# A nanobody against ribosomal protein uS19

The starting design was a 118-residue nanobody, modelled with its three CDR loops against a largely nonpolar patch of small ribosomal subunit protein uS19. All structures and outcomes here are computed predictions, untested by experiment. Numbering is sequential along each chain and follows no antibody scheme.

Target: MSRSVWKGPFVDAYVLKKAAAVRESGRNEVIKIWSRRSTILPQFVGLTFGVYNGQKHIPVNVTEDMIGQKFGEYSPTRTYYGHAADKKAKRK

Starting nanobody: QVQLVETGGGLVQAGGSLRLSCATSGFSISGSIPGWYRQAPGKERELVASIAWLGYTYYADSVKGRFTISRDNAKNTISLEMNSLKPDDTAVYYCNIIIFRGGPTRNWGQGTQVTVSS

In silico complex, binder last:
């Protein structure tokens, strides 16, 4: 067992690939991702991700304060009870 | 219990180099996110460089090509090699590590002064 090879918190490989491609292009394009569980890494600072919330991709501008959090924390899901069509009752 | 101690700061002439080191204890850095921040008097703290596991790095635009962050998981140390220093690099430099124990927690060192004279 080696602690030096511990992979750290989860990040999907495709998120890394997309972010690297956009960084190298120099463009200010929104990076669509569905990986709400991925950890926000330092190399993502300054990029904008469209993070899927179950219905649409919410734009999330990554700042330094977000490093270590998960993308899904910045893309709120809407309230539902199993199926969105079945329950429209306000839980608020 | 978690401790971060920066060393290597000092006075250097513009164009010079310094190497900062951050000794860590009380945790393993292998699964963490180390970084170096700096704060000049009267200014907000800014992220200078950070390194994730697998060697992925981030550098602020102001230091790209001049600064290099590295880490040694076996020695629990994080380093910042600073070359081609400018007076604008004058600041207190802080080691920061995000540790994951049930969630991300940021941990800071005491800071080390870097002064770059013109």
């Amino acid at each position: 067992m080696s602690r030096s090879v511990w992979k750290g918190p989860f990040v999907d490989a495709y998120v890394l690939k997309k972010a690297a491609a956009v960084r190298e292009s120099g463009r200010n394009e929104v990076i669509k991702i569905w990986s709400r569980r991925s950890t926000i890494l330092p190399q993502f600072v300054g990029l904008t991700f469209g993070v899927y919330n179950g219905q649409k991709h919410i734009p999330v501008n990554v700042t330094e304060d977000m490093i270590g959090q998960k993308f899904g924390e910045y893309s709120p899901t809407r309230t539902y009870y199993g199926h969105a069509a079945d329950k429209k009752a306000k839980r608020k | 219990q978690v401790q971060l101690v920066e060393t290597g700061g000092g006075l250097v002439q513009a164009g010079g180099s310094l190497r900062l080191s951050c000794a860590t204890s009380g945790f393993s850095i292998s699964g963490s996110i180390p970084g170096w921040y700096r704060q000049a008097p009267g200014k907000e703290r800014e992220l200078v460089a950070s390194i994730a596991w697998l060697g992925y790095t981030y550098y602020a635009d102001s230091v790209k090509g001049r600064f290099t962050i590295s880490r040694d998981n076996a020695k629990n140390t994080i380093s910042l090699e600073m070359n081609s220093l400018k007076p604008d690099d004058t600041a207190v430099y802080y080691c920061n590590i995000i540790i994951f124990r049930g969630g991300p927690t940021r941990n800071w060192g005491q800071g080390t002064q870097v002064t770059v004279s013109s």

In CDR1, Ile33 lay across the target's Pro42 and Ile67. In CDR2, Trp53 covered the target's Gly8, Pro9, Val11 and Leu41, while Ser50, Tyr56 and Tyr58 gathered around the target's Pro42 and Gln43, with Tyr56 also reaching Leu16 and Tyr58 reaching Val45. From CDR3, Ile98, Phe100 and Pro104 met a loop surface formed by the target's Pro9, Thr39, Ile67 and Gly68. The binder's Arg106 hydrogen-bonded to the backbone of the target's Glu64, a residue that framework Leu47 also touched.

Each mutant was made from, and compared with, the best design so far, called the baseline. All mutations are in the nanobody.

## 1. Ser50Gly

Ser50Gly was predicted to strengthen binding and became the baseline. In CDR2, serine had rested against the target's Pro42, whereas glycine only grazed it. Less contact does not itself explain a gain, but removing a polar hydroxyl beside the nonpolar proline ring may have let the surfaces settle together.

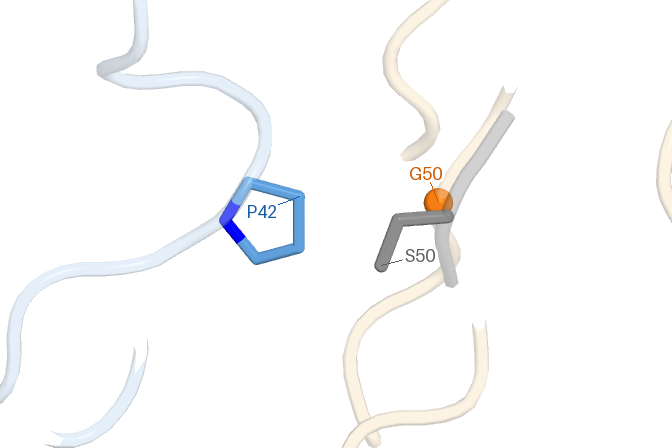
Ser50Gly beside target Pro42, with the old side chain gray, the new one orange and target residues blue. These views use one predicted model apiece and draw its polar contacts as dashes; the text goes by what most predictions agree on, which may be fewer bonds.

## 2. Phe100Leu

Predicted binding weakened with Phe100Leu. In the baseline, this CDR3 phenylalanine touched the target's Trp6, Pro9, Thr39 and Gly68, but leucine kept only Pro9 and Gly68. Elsewhere, the binder's Pro104 gained target Gln69 and its Trp53 lost target Gly8. A smaller, branched side chain probably covered this surface less well than a flat ring.

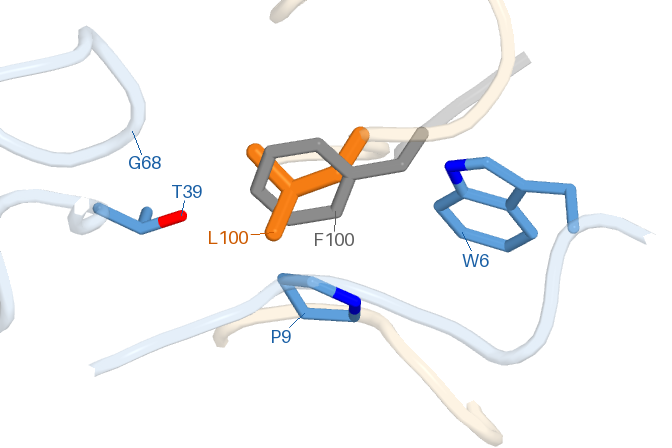
Phe100Leu with target Trp6, Pro9, Thr39 and Gly68.

## 3. Phe100Trp

Phe100Trp was predicted to weaken binding greatly. The complex could not be modelled reliably, so the new contacts were unknown. Tryptophan kept an aromatic face, but its larger double ring may have fitted less comfortably between the target's Pro9, Thr39 and Gly68.

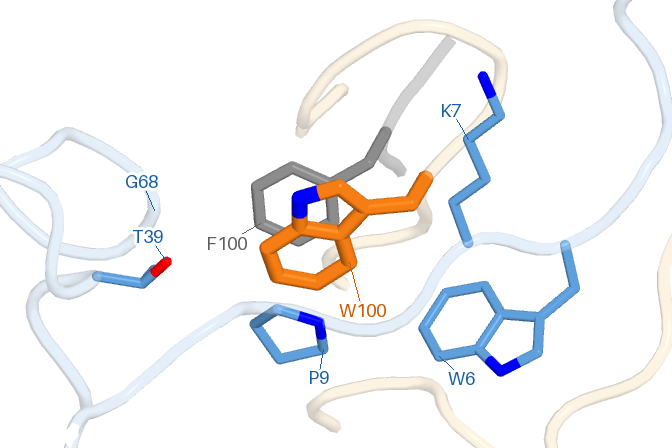
Phe100Trp with target Trp6, Lys7, Pro9, Thr39 and Gly68.

## 4. Gly31Met + Ile33Leu + Ala52Tyr + Tyr56Met

Together, Gly31Met + Ile33Leu + Ala52Tyr + Tyr56Met sharply weakened predicted binding and left the docking uncertain. In CDR1, Gly31 had skimmed target residues Trp6 to Pro9, and Ile33 had met Pro42 and Ile67. In CDR2, Ala52 had lain near the target's Leu41 and Gln43, and Tyr56 against Leu16. Enlarging the two small residues could have crowded the interface, though no single mutation could be blamed.

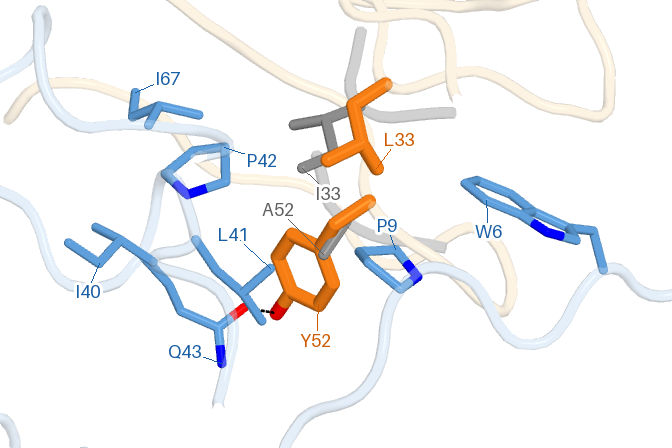
Ile33Leu and Ala52Tyr with target Trp6, Pro9, Ile40, Leu41, Pro42, Gln43 and Ile67.

## 5. Ile33Ala

Ile33Ala was expected to weaken binding severely, and no dependable complex emerged. Isoleucine had bridged the target's Pro42 and Ile67, two nonpolar residues on separate stretches of chain. Alanine's methyl group was probably too short to fill the space between them.

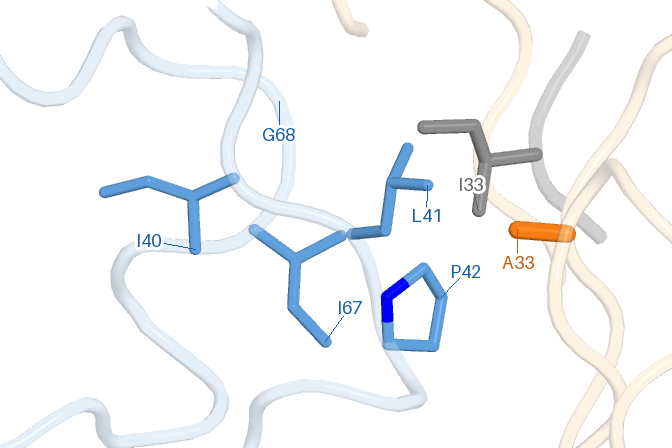
Ile33Ala with target Ile40, Leu41, Pro42, Ile67 and Gly68.

## 6. Phe100Ile

With Phe100Ile, predicted binding became much weaker. Like leucine, isoleucine held the target's Pro9 and Gly68 but gave up Trp6 and Thr39, and the binder's Pro104 again reached target Gln69. The contacts did not explain why it fared worse than leucine, although branching next to the backbone may have constrained CDR3.

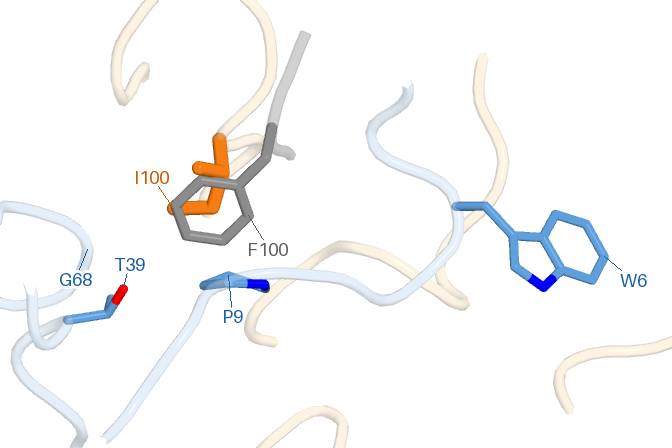
Phe100Ile with target Trp6, Pro9, Thr39 and Gly68.

## 7. Phe100Tyr

Phe100Tyr also weakened binding markedly in the prediction. Its placement on the target was unresolved, although tyrosine differs from phenylalanine only by a hydroxyl. That group may have lacked room, or a hydrogen-bond partner, where the ring had met the target's Trp6, Pro9, Thr39 and Gly68.

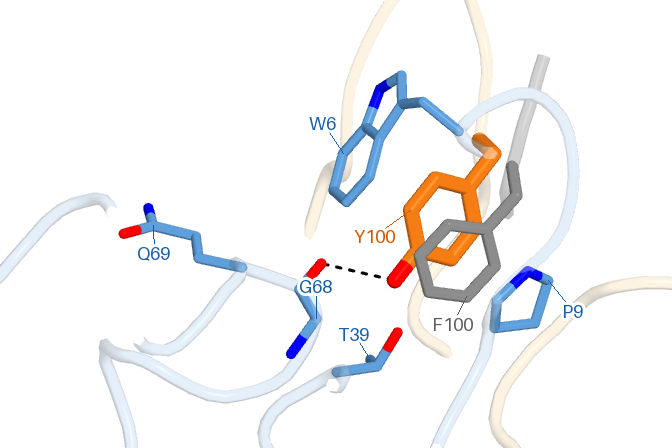
Phe100Tyr with target Trp6, Pro9, Thr39, Gly68 and Gln69.

## 8. Arg106His

A large weakening of binding was predicted for Arg106His, with no trustworthy binding geometry. In the baseline, this CDR3 arginine hydrogen-bonded to the backbone of the target's Glu64 and Ile67 and leaned on Asp65. Histidine is shorter and mostly uncharged, so it probably offered neither the same reach nor the same attraction to this acidic stretch.

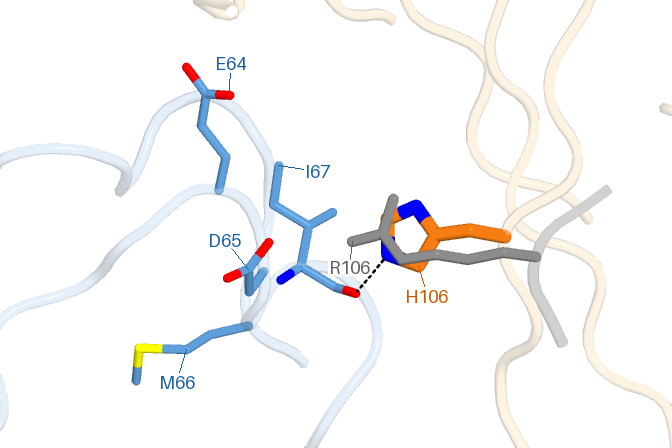
Arg106His with target Glu64, Asp65, Met66 and Ile67.

## 9. Tyr56Arg

Tyr56Arg was predicted to weaken binding substantially, and the nanobody found no clear seat on the target. The CDR2 tyrosine had lain against the target's helical Leu16. A flexible, charged side chain was plausibly a poorer partner for that leucine than an aromatic ring.

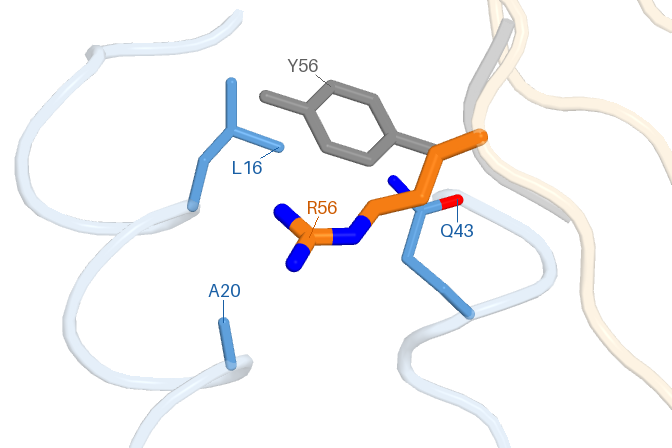
Tyr56Arg, laid onto the baseline's pose, with target Leu16, Ala20 and Gln43.

## 10. Arg106Val

Modelled binding weakened drastically with Arg106Val, and the arrangement of the two chains became uncertain. Valine's short hydrocarbon side chain cannot donate the hydrogen bonds that arginine made to the backbone of the target's Glu64 and Ile67. As with histidine, loss of reach and charge was a likely cause.

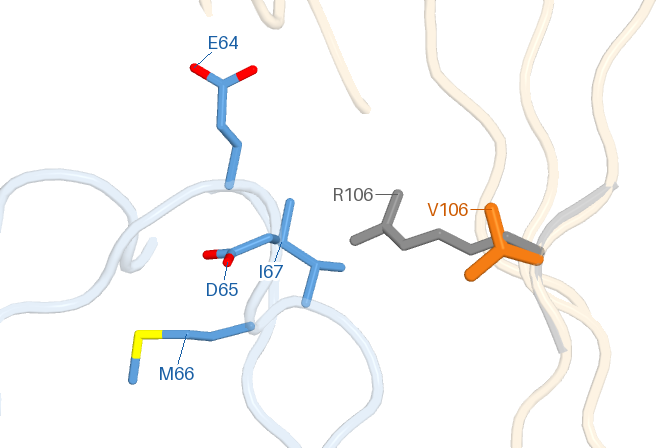
Arg106Val, laid onto the baseline's pose, with target Glu64, Asp65, Met66 and Ile67.

## 11. Leu54Phe

Leu54Phe was predicted to strengthen binding greatly and was carried forward with Ser50Gly. In CDR2, leucine had only brushed the target's Leu16, whereas phenylalanine nestled against Val11, Leu16 and Leu41. The larger ring appeared to fill an underused hydrophobic patch. The binder's neighbouring Trp53 traded target Gly8 for Phe10, and its Pro104 picked up target Gln69.

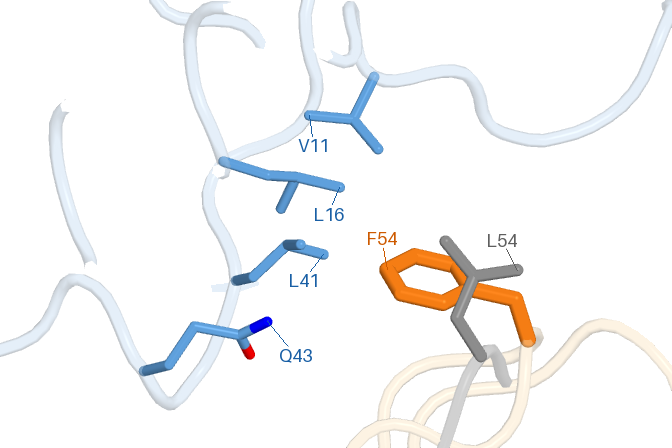
Leu54Phe with target Val11, Leu16, Leu41 and Gln43.

## 12. Gly31Pro + Tyr56Phe + Tyr58Ser + Gly102Asp

The combination Gly31Pro + Tyr56Phe + Tyr58Ser + Gly102Asp strengthened predicted binding, and all four mutations entered the baseline. Pro31 sat against the target's Pro9, which glycine had scarcely reached. Phe56 kept the contact with target Gln43, and Ser58 kept those with target Pro42 and Gln43. Asp102 in CDR3, like the glycine before it, was marginal to target Trp6, while framework Leu47 lost target Glu64. Proline may have added nonpolar contact and stiffened CDR1, but its contribution was not isolated.

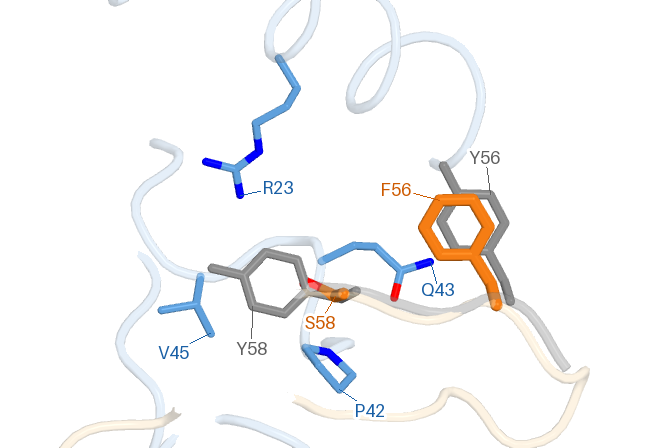
Tyr58Ser and Tyr56Phe with target Arg23, Pro42, Gln43 and Val45.

## 13. Ile98Val

Ile98Val left predicted binding essentially unchanged and was not kept. The CDR3 isoleucine had pressed against the target's Ile67 and Gly68, while valine, one carbon smaller, made only glancing contact. That extra reach apparently contributed little.

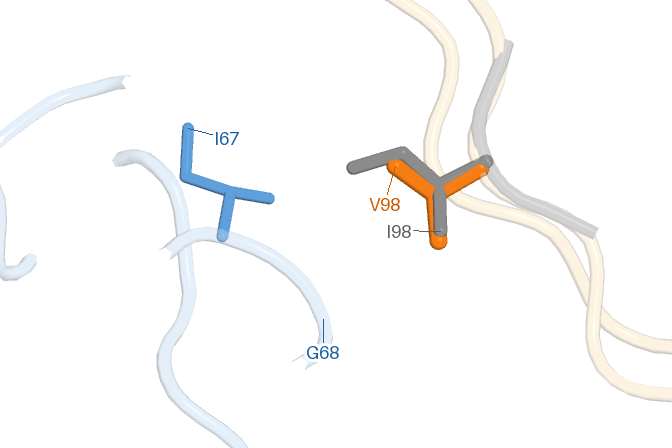
Ile98Val with target Ile67 and Gly68.

## 14. Arg106Trp

Binding was predicted to weaken steeply with Arg106Trp, and no convincing complex formed in the model. Arginine had still been hydrogen-bonding to the backbone of the target's Glu64. Tryptophan has a donor too, but on a rigid, uncharged ring, which suggests that bulk could not replace arginine's flexible, charged tip.

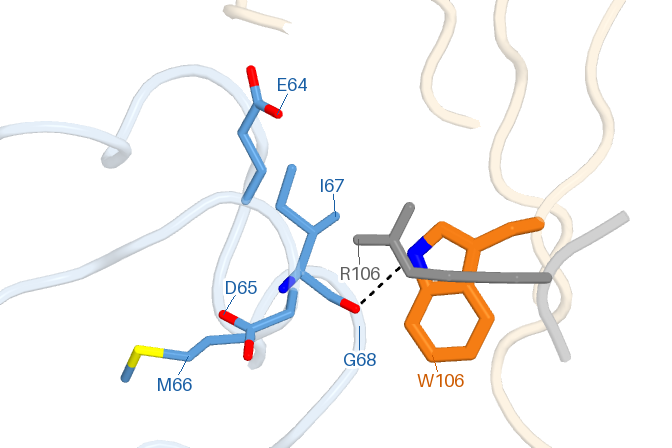
Arg106Trp with target Glu64, Asp65, Met66, Ile67 and Gly68.

## 15. Phe54Trp + Phe100Ile + Arg101Ile + Asp102Ser

Phe54Trp + Phe100Ile + Arg101Ile + Asp102Ser was predicted to weaken binding heavily, leaving the pose in doubt. It replaced both the ring on the target's Val11, Leu16 and Leu41 and the ring on Pro9, Thr39 and Gly68. The binder's Arg101 and Asp102 had merely bordered target Trp6. Phe100Ile had been costly alone in an earlier baseline, so this mutant gave no separate verdict on Trp54.

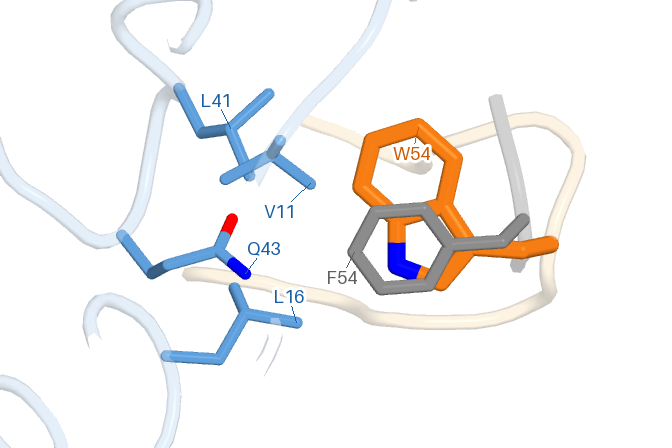
Phe54Trp, laid onto the baseline's pose, with target Val11, Leu16, Leu41 and Gln43.

## 16. Ser58Ala

Ser58Ala made no appreciable difference to predicted binding, so serine stayed. Alanine touched the same target residues, Pro42 and Gln43, suggesting that the hydroxyl was dispensable. Elsewhere, the binder's Arg106 gained a hydrogen bond to the backbone of target Asp65, and its Phe54 lost target Val11.

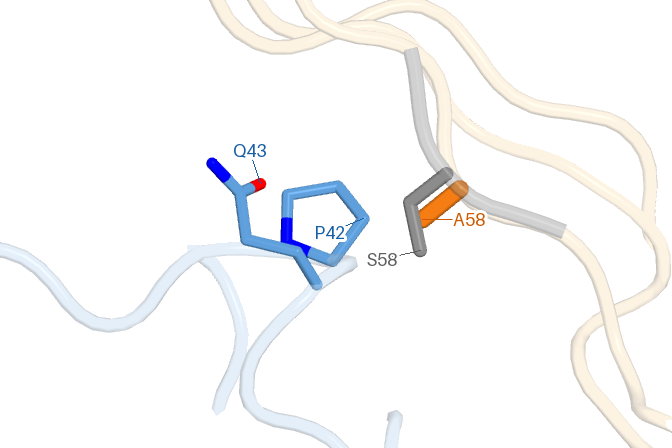
Ser58Ala with target Pro42 and Gln43.

## 17. Pro31Phe + Phe54Ile + Phe100Trp + Arg106Lys

Predicted binding was far weaker with Pro31Phe + Phe54Ile + Phe100Trp + Arg106Lys. Phe31 lost the target's Pro9 and found no lasting replacement, while Ile54 kept target Leu16 but lost Val11 and Leu41. Trp100 retained target Pro9, Thr39 and Gly68, so tryptophan could occupy that site in this setting. Lys106 bonded to the backbone of target Asp65 instead of Glu64. The binder's Leu47 regained target Glu64, and its Ser58 hydrogen-bonded to the backbone of target Pro42. Lost nonpolar contact may have outweighed these gains, but the mutations' effects could not be separated.

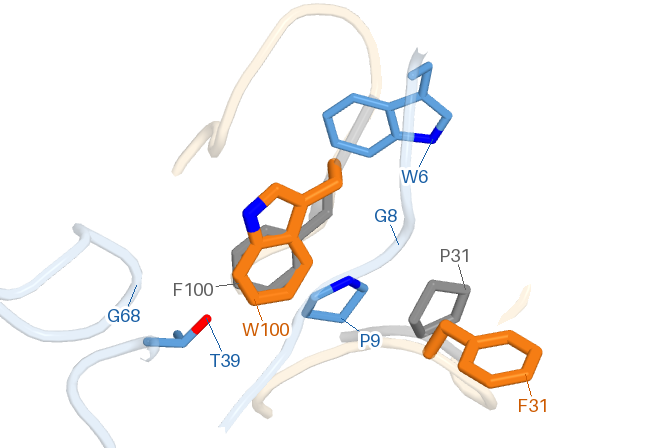
Phe100Trp and Pro31Phe with target Trp6, Gly8, Pro9, Thr39 and Gly68.

## 18. Ile51Phe + Ile98Val + Phe100Tyr + Pro104Leu

For Ile51Phe + Ile98Val + Phe100Tyr + Pro104Leu, the prediction was a major weakening of binding, without a credible docked structure. Ile51 in CDR2 had hardly met the target's Pro42, while the three CDR3 residues had all touched target Gly68. Singly, Ile98Val had been neutral and Phe100Tyr very damaging, making the tyrosine a plausible cause. The other two mutations were never tried alone.

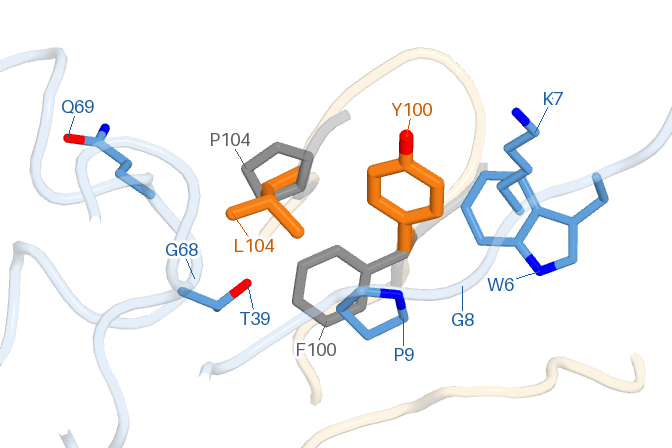
Phe100Tyr and Pro104Leu, laid onto the baseline's pose, with target Trp6 to Pro9, Thr39, Gly68 and Gln69.

## 19. Phe100Asn

Phe100Asn was predicted to weaken binding considerably, and its contacts could not be established. A small polar amide probably could not replace the broad nonpolar face that phenylalanine presented to the target's Pro9, Thr39 and Gly68.

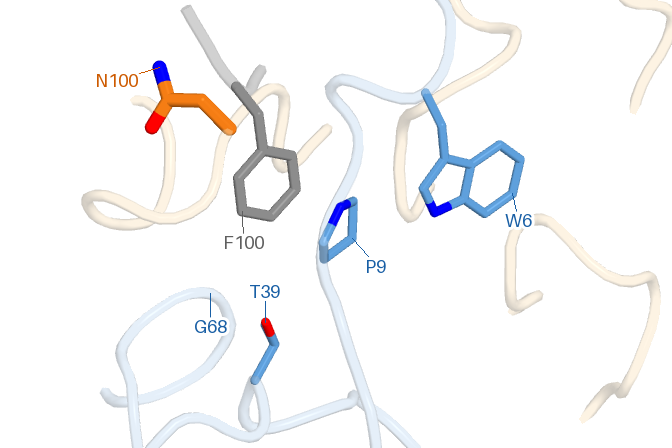
Phe100Asn with target Trp6, Pro9, Thr39 and Gly68.

## The resulting design and what uS19 favors

The best design was mutant 12, carrying Gly31Pro + Ser50Gly + Leu54Phe + Tyr56Phe + Tyr58Ser + Gly102Asp. It was predicted to bind far more strongly than the starting nanobody, with a confidently modelled interface.

Final nanobody: QVQLVETGGGLVQAGGSLRLSCATSGFSISPSIPGWYRQAPGKERELVAGIAWFGFTSYADSVKGRFTISRDNAKNTISLEMNSLKPDDTAVYYCNIIIFRDGPTRNWGQGTQVTVSS

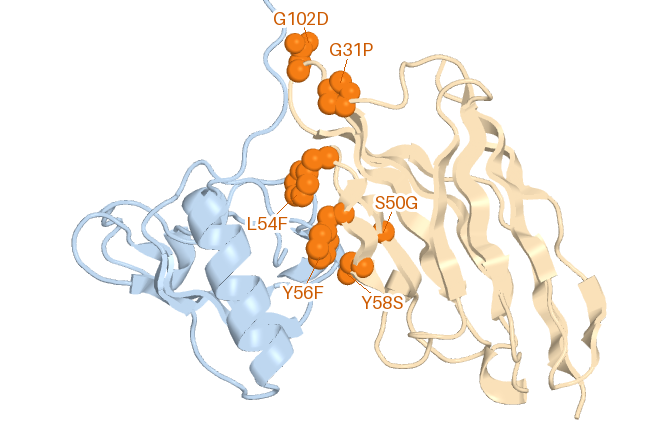
The final complex, with the target pale blue, the nanobody pale orange and side chains that differ from the start as orange spheres.

The predictions favored well-fitted nonpolar side chains over most of this site. Phenylalanine at binder position 54, covering the target's Val11, Leu16 and Leu41, gave the largest gain. Beside it, Trp53 spanned target Pro9, Phe10, Val11, Thr39 and Leu41, though it was never varied. Phenylalanine at binder position 100, against target Pro9, Thr39 and Gly68, outperformed every replacement, whether aliphatic, polar or a larger aromatic. Binder position 33 favored isoleucine over alanine between target Pro42 and Ile67. At the acidic edge, binder position 106 favored arginine's long, charged donor reaching the backbone around target Glu64.

Around the target's Pro42 and Gln43, the models preferred glycine to serine at binder position 50, accepted serine or alanine at 58, and accommodated tyrosine or phenylalanine at 56. Binder position 98 tolerated isoleucine or valine, and Pro31 looked useful, although it was only tried in combination.

The predictions argued against replacing the binder's Phe100, trimming Ile33 to alanine, putting arginine at 56, or exchanging Arg106 for a short or uncharged residue. They favored keeping these anchors and filling exposed hydrophobic surface with a side chain of matching size.